Mutating a minibinder against a bacterial glycosyl transferase

Our target is a bacterial family 2 glycosyl transferase: MIIHVYALCWNEEKMLPFFFKHYDNIADQYYIFDNDSTDNSVSMLRENPKVVIDRFEIEGNSLVKSAQDKFNQFWKGSRGKADWVIVCDADEHFYHPNLRTYLQECTSKGITLIVPDGYEMVSDFFPSSHQPLHETVRNGVRSQTYDKPQIFNPNAIQEINFGPGRHIASPTGDVIKPSNNDVLLLHYKYLGFDYLNSRFSALKQGLREGDKTNRWGFHYLWDEKQRLEQFEKLKNKSVRVL

We start from this 73-residue minibinder: MKVKVTRKQFDEAAAAFEEEYDMPFTEEDMVASLSGYTGIPAEIIDDDIDDDPIEHELTEEDFKRIPLVLFAI

Every structure and binding change here is computed from modelled interfaces, not measured.

We begin with A16F, in the binder's first helix, where alanine makes no steady target contact. The mutation seems, in the model, to help binding. Phenylalanine rests against target Q144, probably covering surface that a methyl group cannot reach. This becomes our working design.

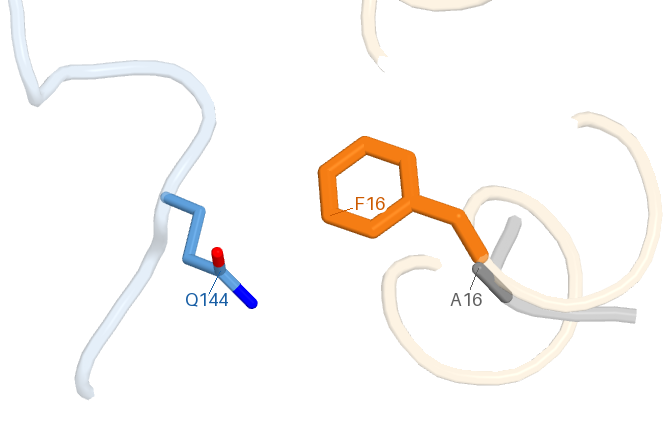
A16F beside target Q144, with the old binder overlaid on the new pose, the old side chain gray, the new orange and target residues blue. Throughout, dashed lines are the polar contacts of just the one model drawn; the discussion ignores those that don't recur across predictions.

Now take R65Q, L68G and A72V. In the binder's third helix, R65 hydrogen-bonds to the backbone of target Q144 and H167, and L68 leans on H167. Just beyond, A72 nestles against target V64, P164 and W216. The predicted effect is strongly unfavorable, with no reliable placement of the binder. Lost hydrogen bonds, a loosened helix or crowding could each be responsible.

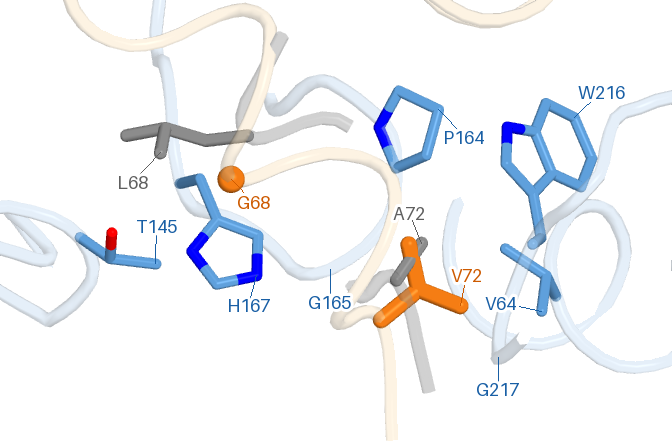
A72V and L68G near target V64, P164, H167 and W216.

Next come D62N and F71Y, both in the third helix. D62 touches target I168, and F71 lies against target F218 and H219. Predicted binding improves. N62 adds hydrogen bonds to target S170 and the A169 backbone, plausibly because an amide can donate where a carboxylate cannot. Y71 keeps the old contacts, and binder E20 gains a hydrogen bond to target T145. We keep both mutations, though we cannot divide the credit.

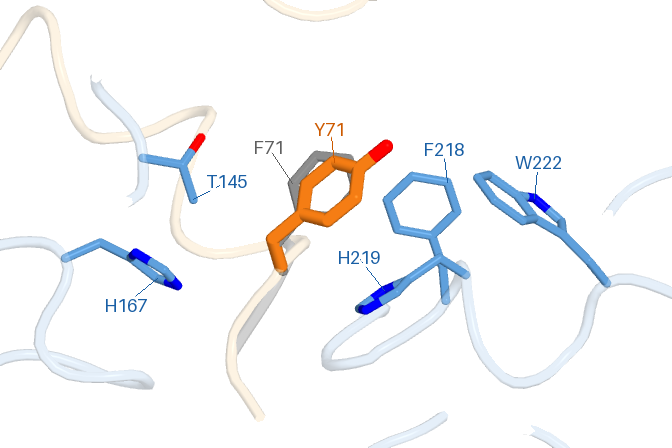
F71Y near target H167, F218 and H219.

From that working design we make F16M, L68E and Y71L, replacing residues that touch target Q144, H167 and the F218–H219 pair, respectively. This mutant is predicted to be much the weaker binder, and has no dependable pose. Removing aromatic rings while putting a charge at a packing position may be too much.

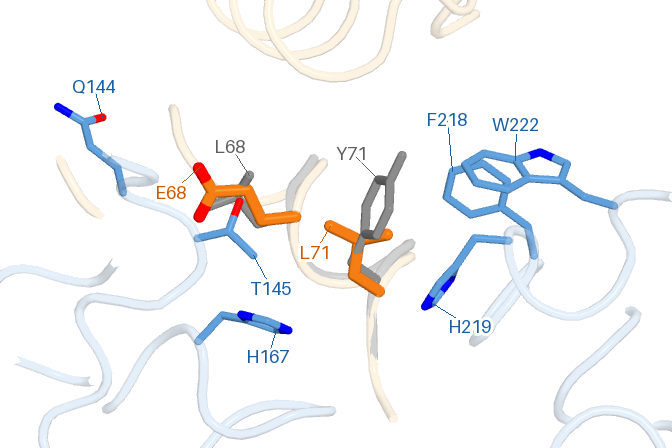
Y71L and L68E near target Q144, H167, F218 and H219.

Consider R7K with L70K. Binder R7 has no steady target contact, while L70 sits against target R215 and F218. Against the working design, the pair likely loses heavily on predicted binding. The model cannot settle on a complex. I suspect L70K, which brings a positive charge beside an arginine.

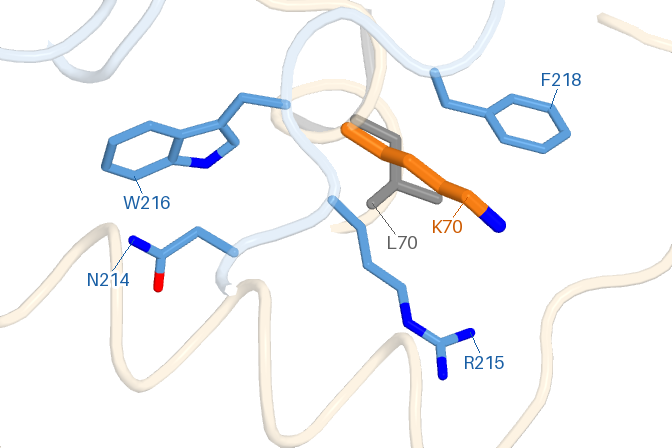
L70K near target R215, W216 and F218.

What about R65K and A72K? These alter the arginine that bonds to the target backbone and the alanine beside target V64, P164 and W216. Together they seem to hurt computed binding badly, leaving the pose uncertain. Lysine may not reproduce arginine's hydrogen bonds, and may be too long for alanine's place.

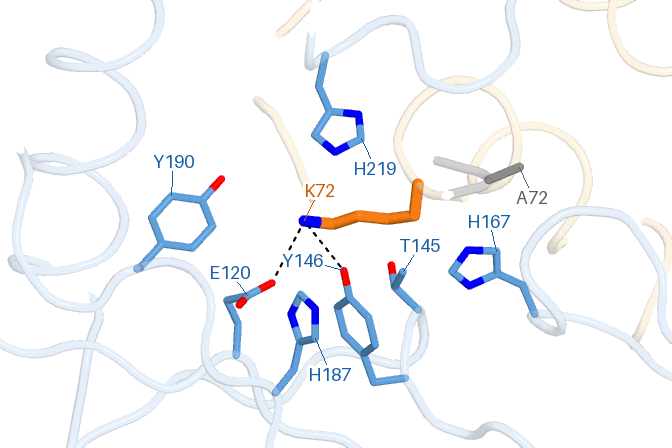
A72K near target Y146, H167, Y190 and H219.

We turn to F16Y, E20H and D29E. Binder F16 touches target Q144, E20 hydrogen-bonds along target S143 to T145, and D29, in the second helix, forms a salt bridge with target R215. The modelled effect is unfavorable. Y16 only grazes Q144, H20 touches it without the hydrogen bonds, and E29 meets R215 without the salt bridge. Those polar losses probably matter.

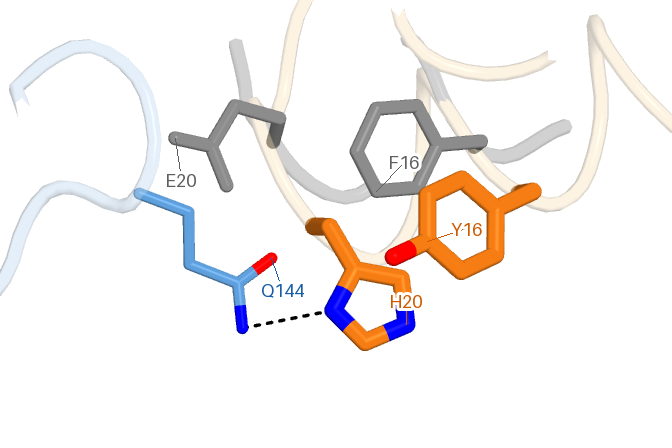
E20H and F16Y beside target Q144, with the old binder overlaid on the new pose.

Now we try D22V, A32Y and L70N. Binder loop residue D22 pairs with target K233, A32 touches target R215, and L70 contacts R215 and target F218. Binding is predicted to worsen. V22 lies against target E229, Q230 and K233, Y32 stays on R215, and N70 hydrogen-bonds to target W216 but leaves F218. The new contacts apparently cannot repay the lost salt bridge, leucine packing and some of binder E20's hydrogen bonds.

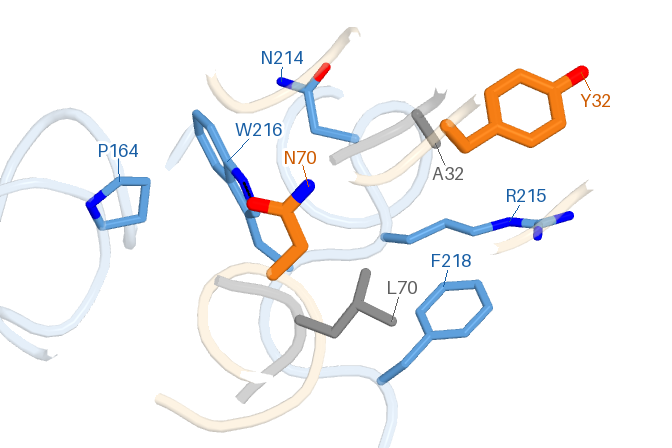
L70N and A32Y near target R215, W216 and F218.

E20R and L68F change the glutamate bonded to target S143 through T145 and the leucine on target H167. The model makes this mutant the weaker binder. F68 spreads across target Q144, T145 and H167, but R20 merely brushes the surface. Arginine cannot accept hydrogen bonds as glutamate does, which may outweigh the extra packing.

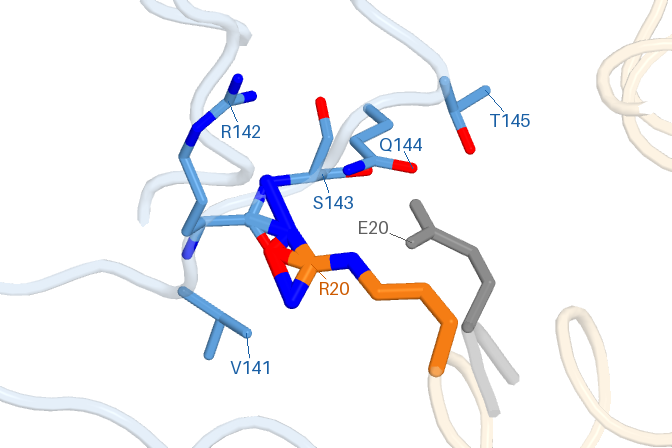
E20R near target R142, S143, Q144 and T145.

In the third helix we combine N62R, R65T and V69Q. N62 bonds to target A169 and S170, R65 to target Q144 and H167, and V69 sits against target P164 and W216. The mutant likely loses by a wide margin in predicted binding, with no trustworthy pose. Disturbing polar anchors and a hydrophobic contact together could explain that.

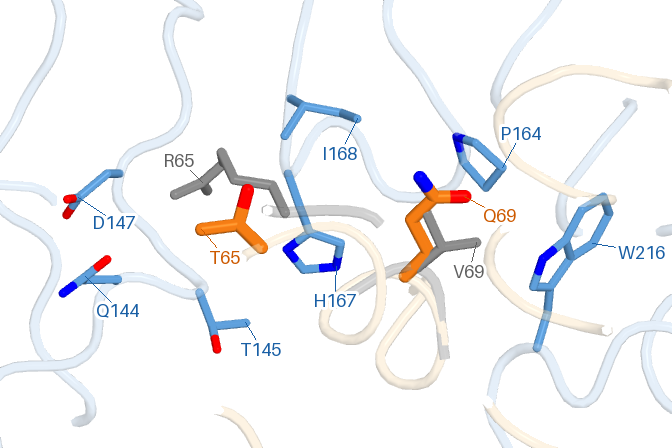
V69Q and R65T near target Q144, P164, H167 and W216.

Here is R65F alone, replacing the arginine that touches target I168 and bonds to the nearby backbone. It seems to hurt predicted binding. Phenylalanine still touches I168 but cannot donate those hydrogen bonds. With just one mutation, we can reasonably infer that packing alone is not enough here.

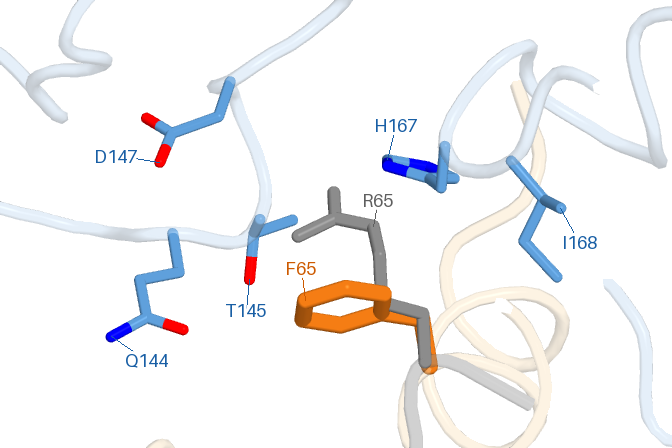
R65F near target Q144, H167 and I168.

Back in the first helix, F16S and E20Q alter the ring on target Q144 and the carboxylate bonded to target S143 through T145. The computed effect is unfavorable. Neither new residue holds a steady contact. Serine is probably too short, and a neutral amide may be a poor substitute for the carboxylate.

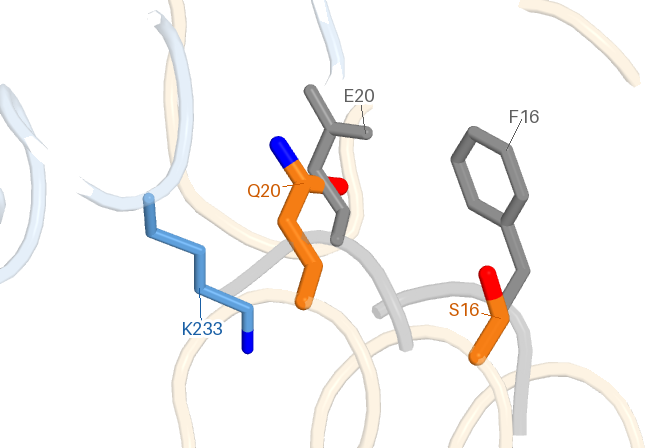
E20Q and F16S with target K233, the old binder overlaid on the new pose.

Next are M23S and L68A. Binder loop residue M23 lies against target F218 and W222, and L68 against target H167. Modelled binding worsens. S23 loses touch with the target, while A68 still reaches H167 and also target T145. Both side chains shrink, so less buried surface is a plausible cause.

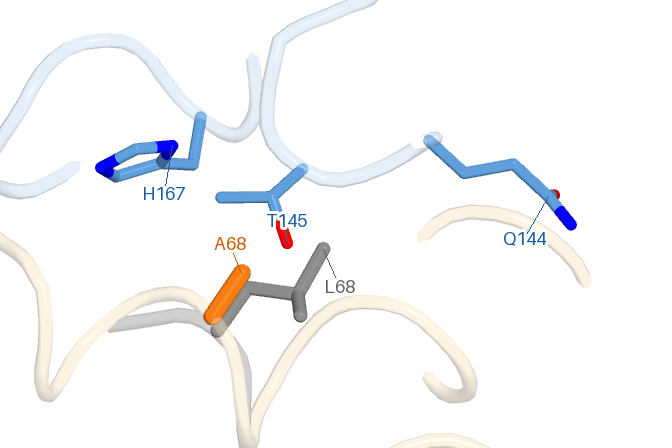
L68A near target Q144, T145 and H167.

We then make Y37L, R65Y and V69M. Y37, in the binder's second helix, covers target G163, P164 and I168, R65 bonds to the target backbone, and V69 touches target P164 and W216. This is predicted to be the weaker binder. L37 and M69 retain only P164, and Y65 loses the hydrogen bonds, so the grip on this target loop probably loosens.

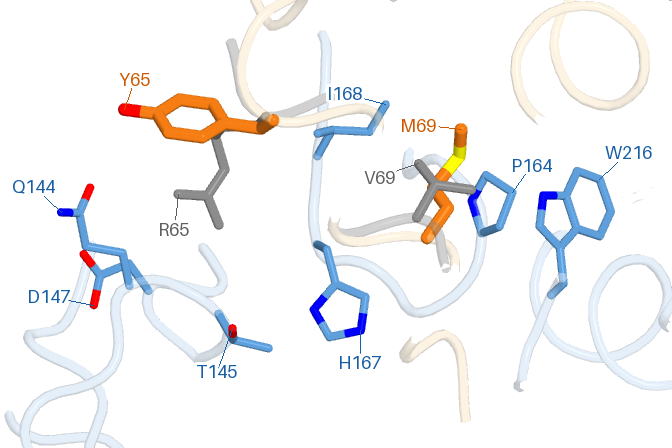
V69M and R65Y near target P164, H167, I168 and W216.

Now take M23K, S33Q and I66L. M23 touches target F218 and W222, S33 in the binder's second helix has no steady contact, and I66 touches target I168. Against the working design, this mutant likely wins on predicted binding, and by a lot. Q33 reaches target R215 and W216 and hydrogen-bonds to the R215 backbone, while binder V69 gains a backbone bond to target G217. K23 keeps only W222, and L66 makes just glancing contact. Glutamine's reach is an attractive explanation, though it is not tested alone. We carry all three forward.

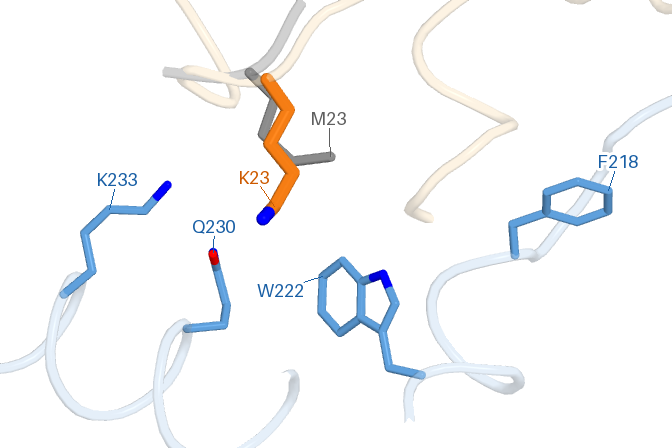
M23K near target F218, W222 and K233.

Q33S and Y71F restore two starting residues, replacing the glutamine on target R215 and W216 and the tyrosine on target F218, H219 and W222. The pair seems to hurt predicted binding severely. S33 bonds to the target N214 backbone instead, F71 leaves F218, and binder V69 loses its bond to target G217. This suggests that Q33, Y71 or both matter considerably.

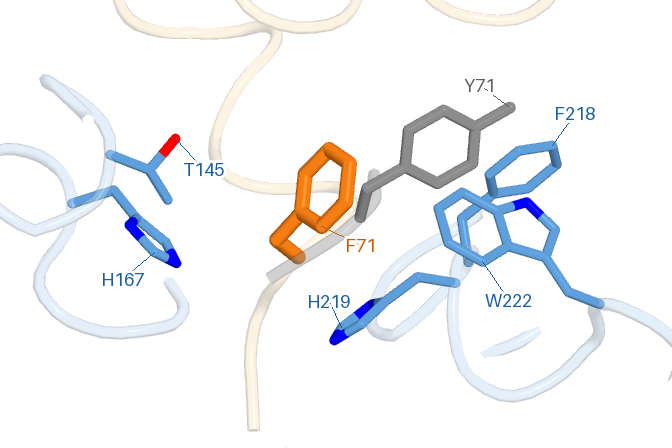
Y71F near target H167, F218, H219 and W222.

The best design overall carries A16F, M23K, S33Q, D62N, I66L and F71Y, and is predicted to bind far better than the start, with a confidently modelled interface.

Its sequence is: MKVKVTRKQFDEAAAFFEEEYDKPFTEEDMVAQLSGYTGIPAEIIDDDIDDDPIEHELTEENFKRLPLVLYAI

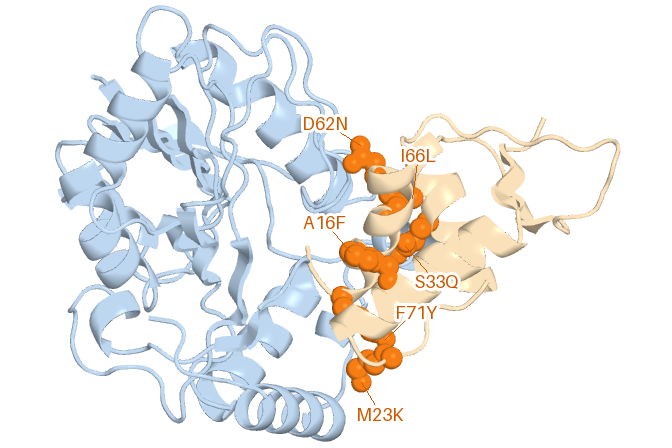
The final complex, with the target pale blue, the binder pale orange and side chains changed from the start as orange spheres.

So what does this target want? The predictions favor a binder that hydrogen-bonds to its exposed loop backbone and packs closely around those bonds. On the binder, that means a carboxylate at 20 for target S143 to T145, glutamine at 33 for R215, asparagine at 62 for A169 and S170, and arginine at 65 for Q144 and H167. Acidic E28 and D29 complement target R215.

For packing, they favor binder F16 on target Q144, Y37 on P164 and I168, and the run of L68, V69, L70, Y71, A72 and I73 against H167 and the W216 to W222 stretch. They argue against replacing E20 or R65, making positions 68 to 70 charged or polar, and enlarging A72. Only F16 and R65 are tested singly, so the other preferences remain inferences from contacts and combined mutations.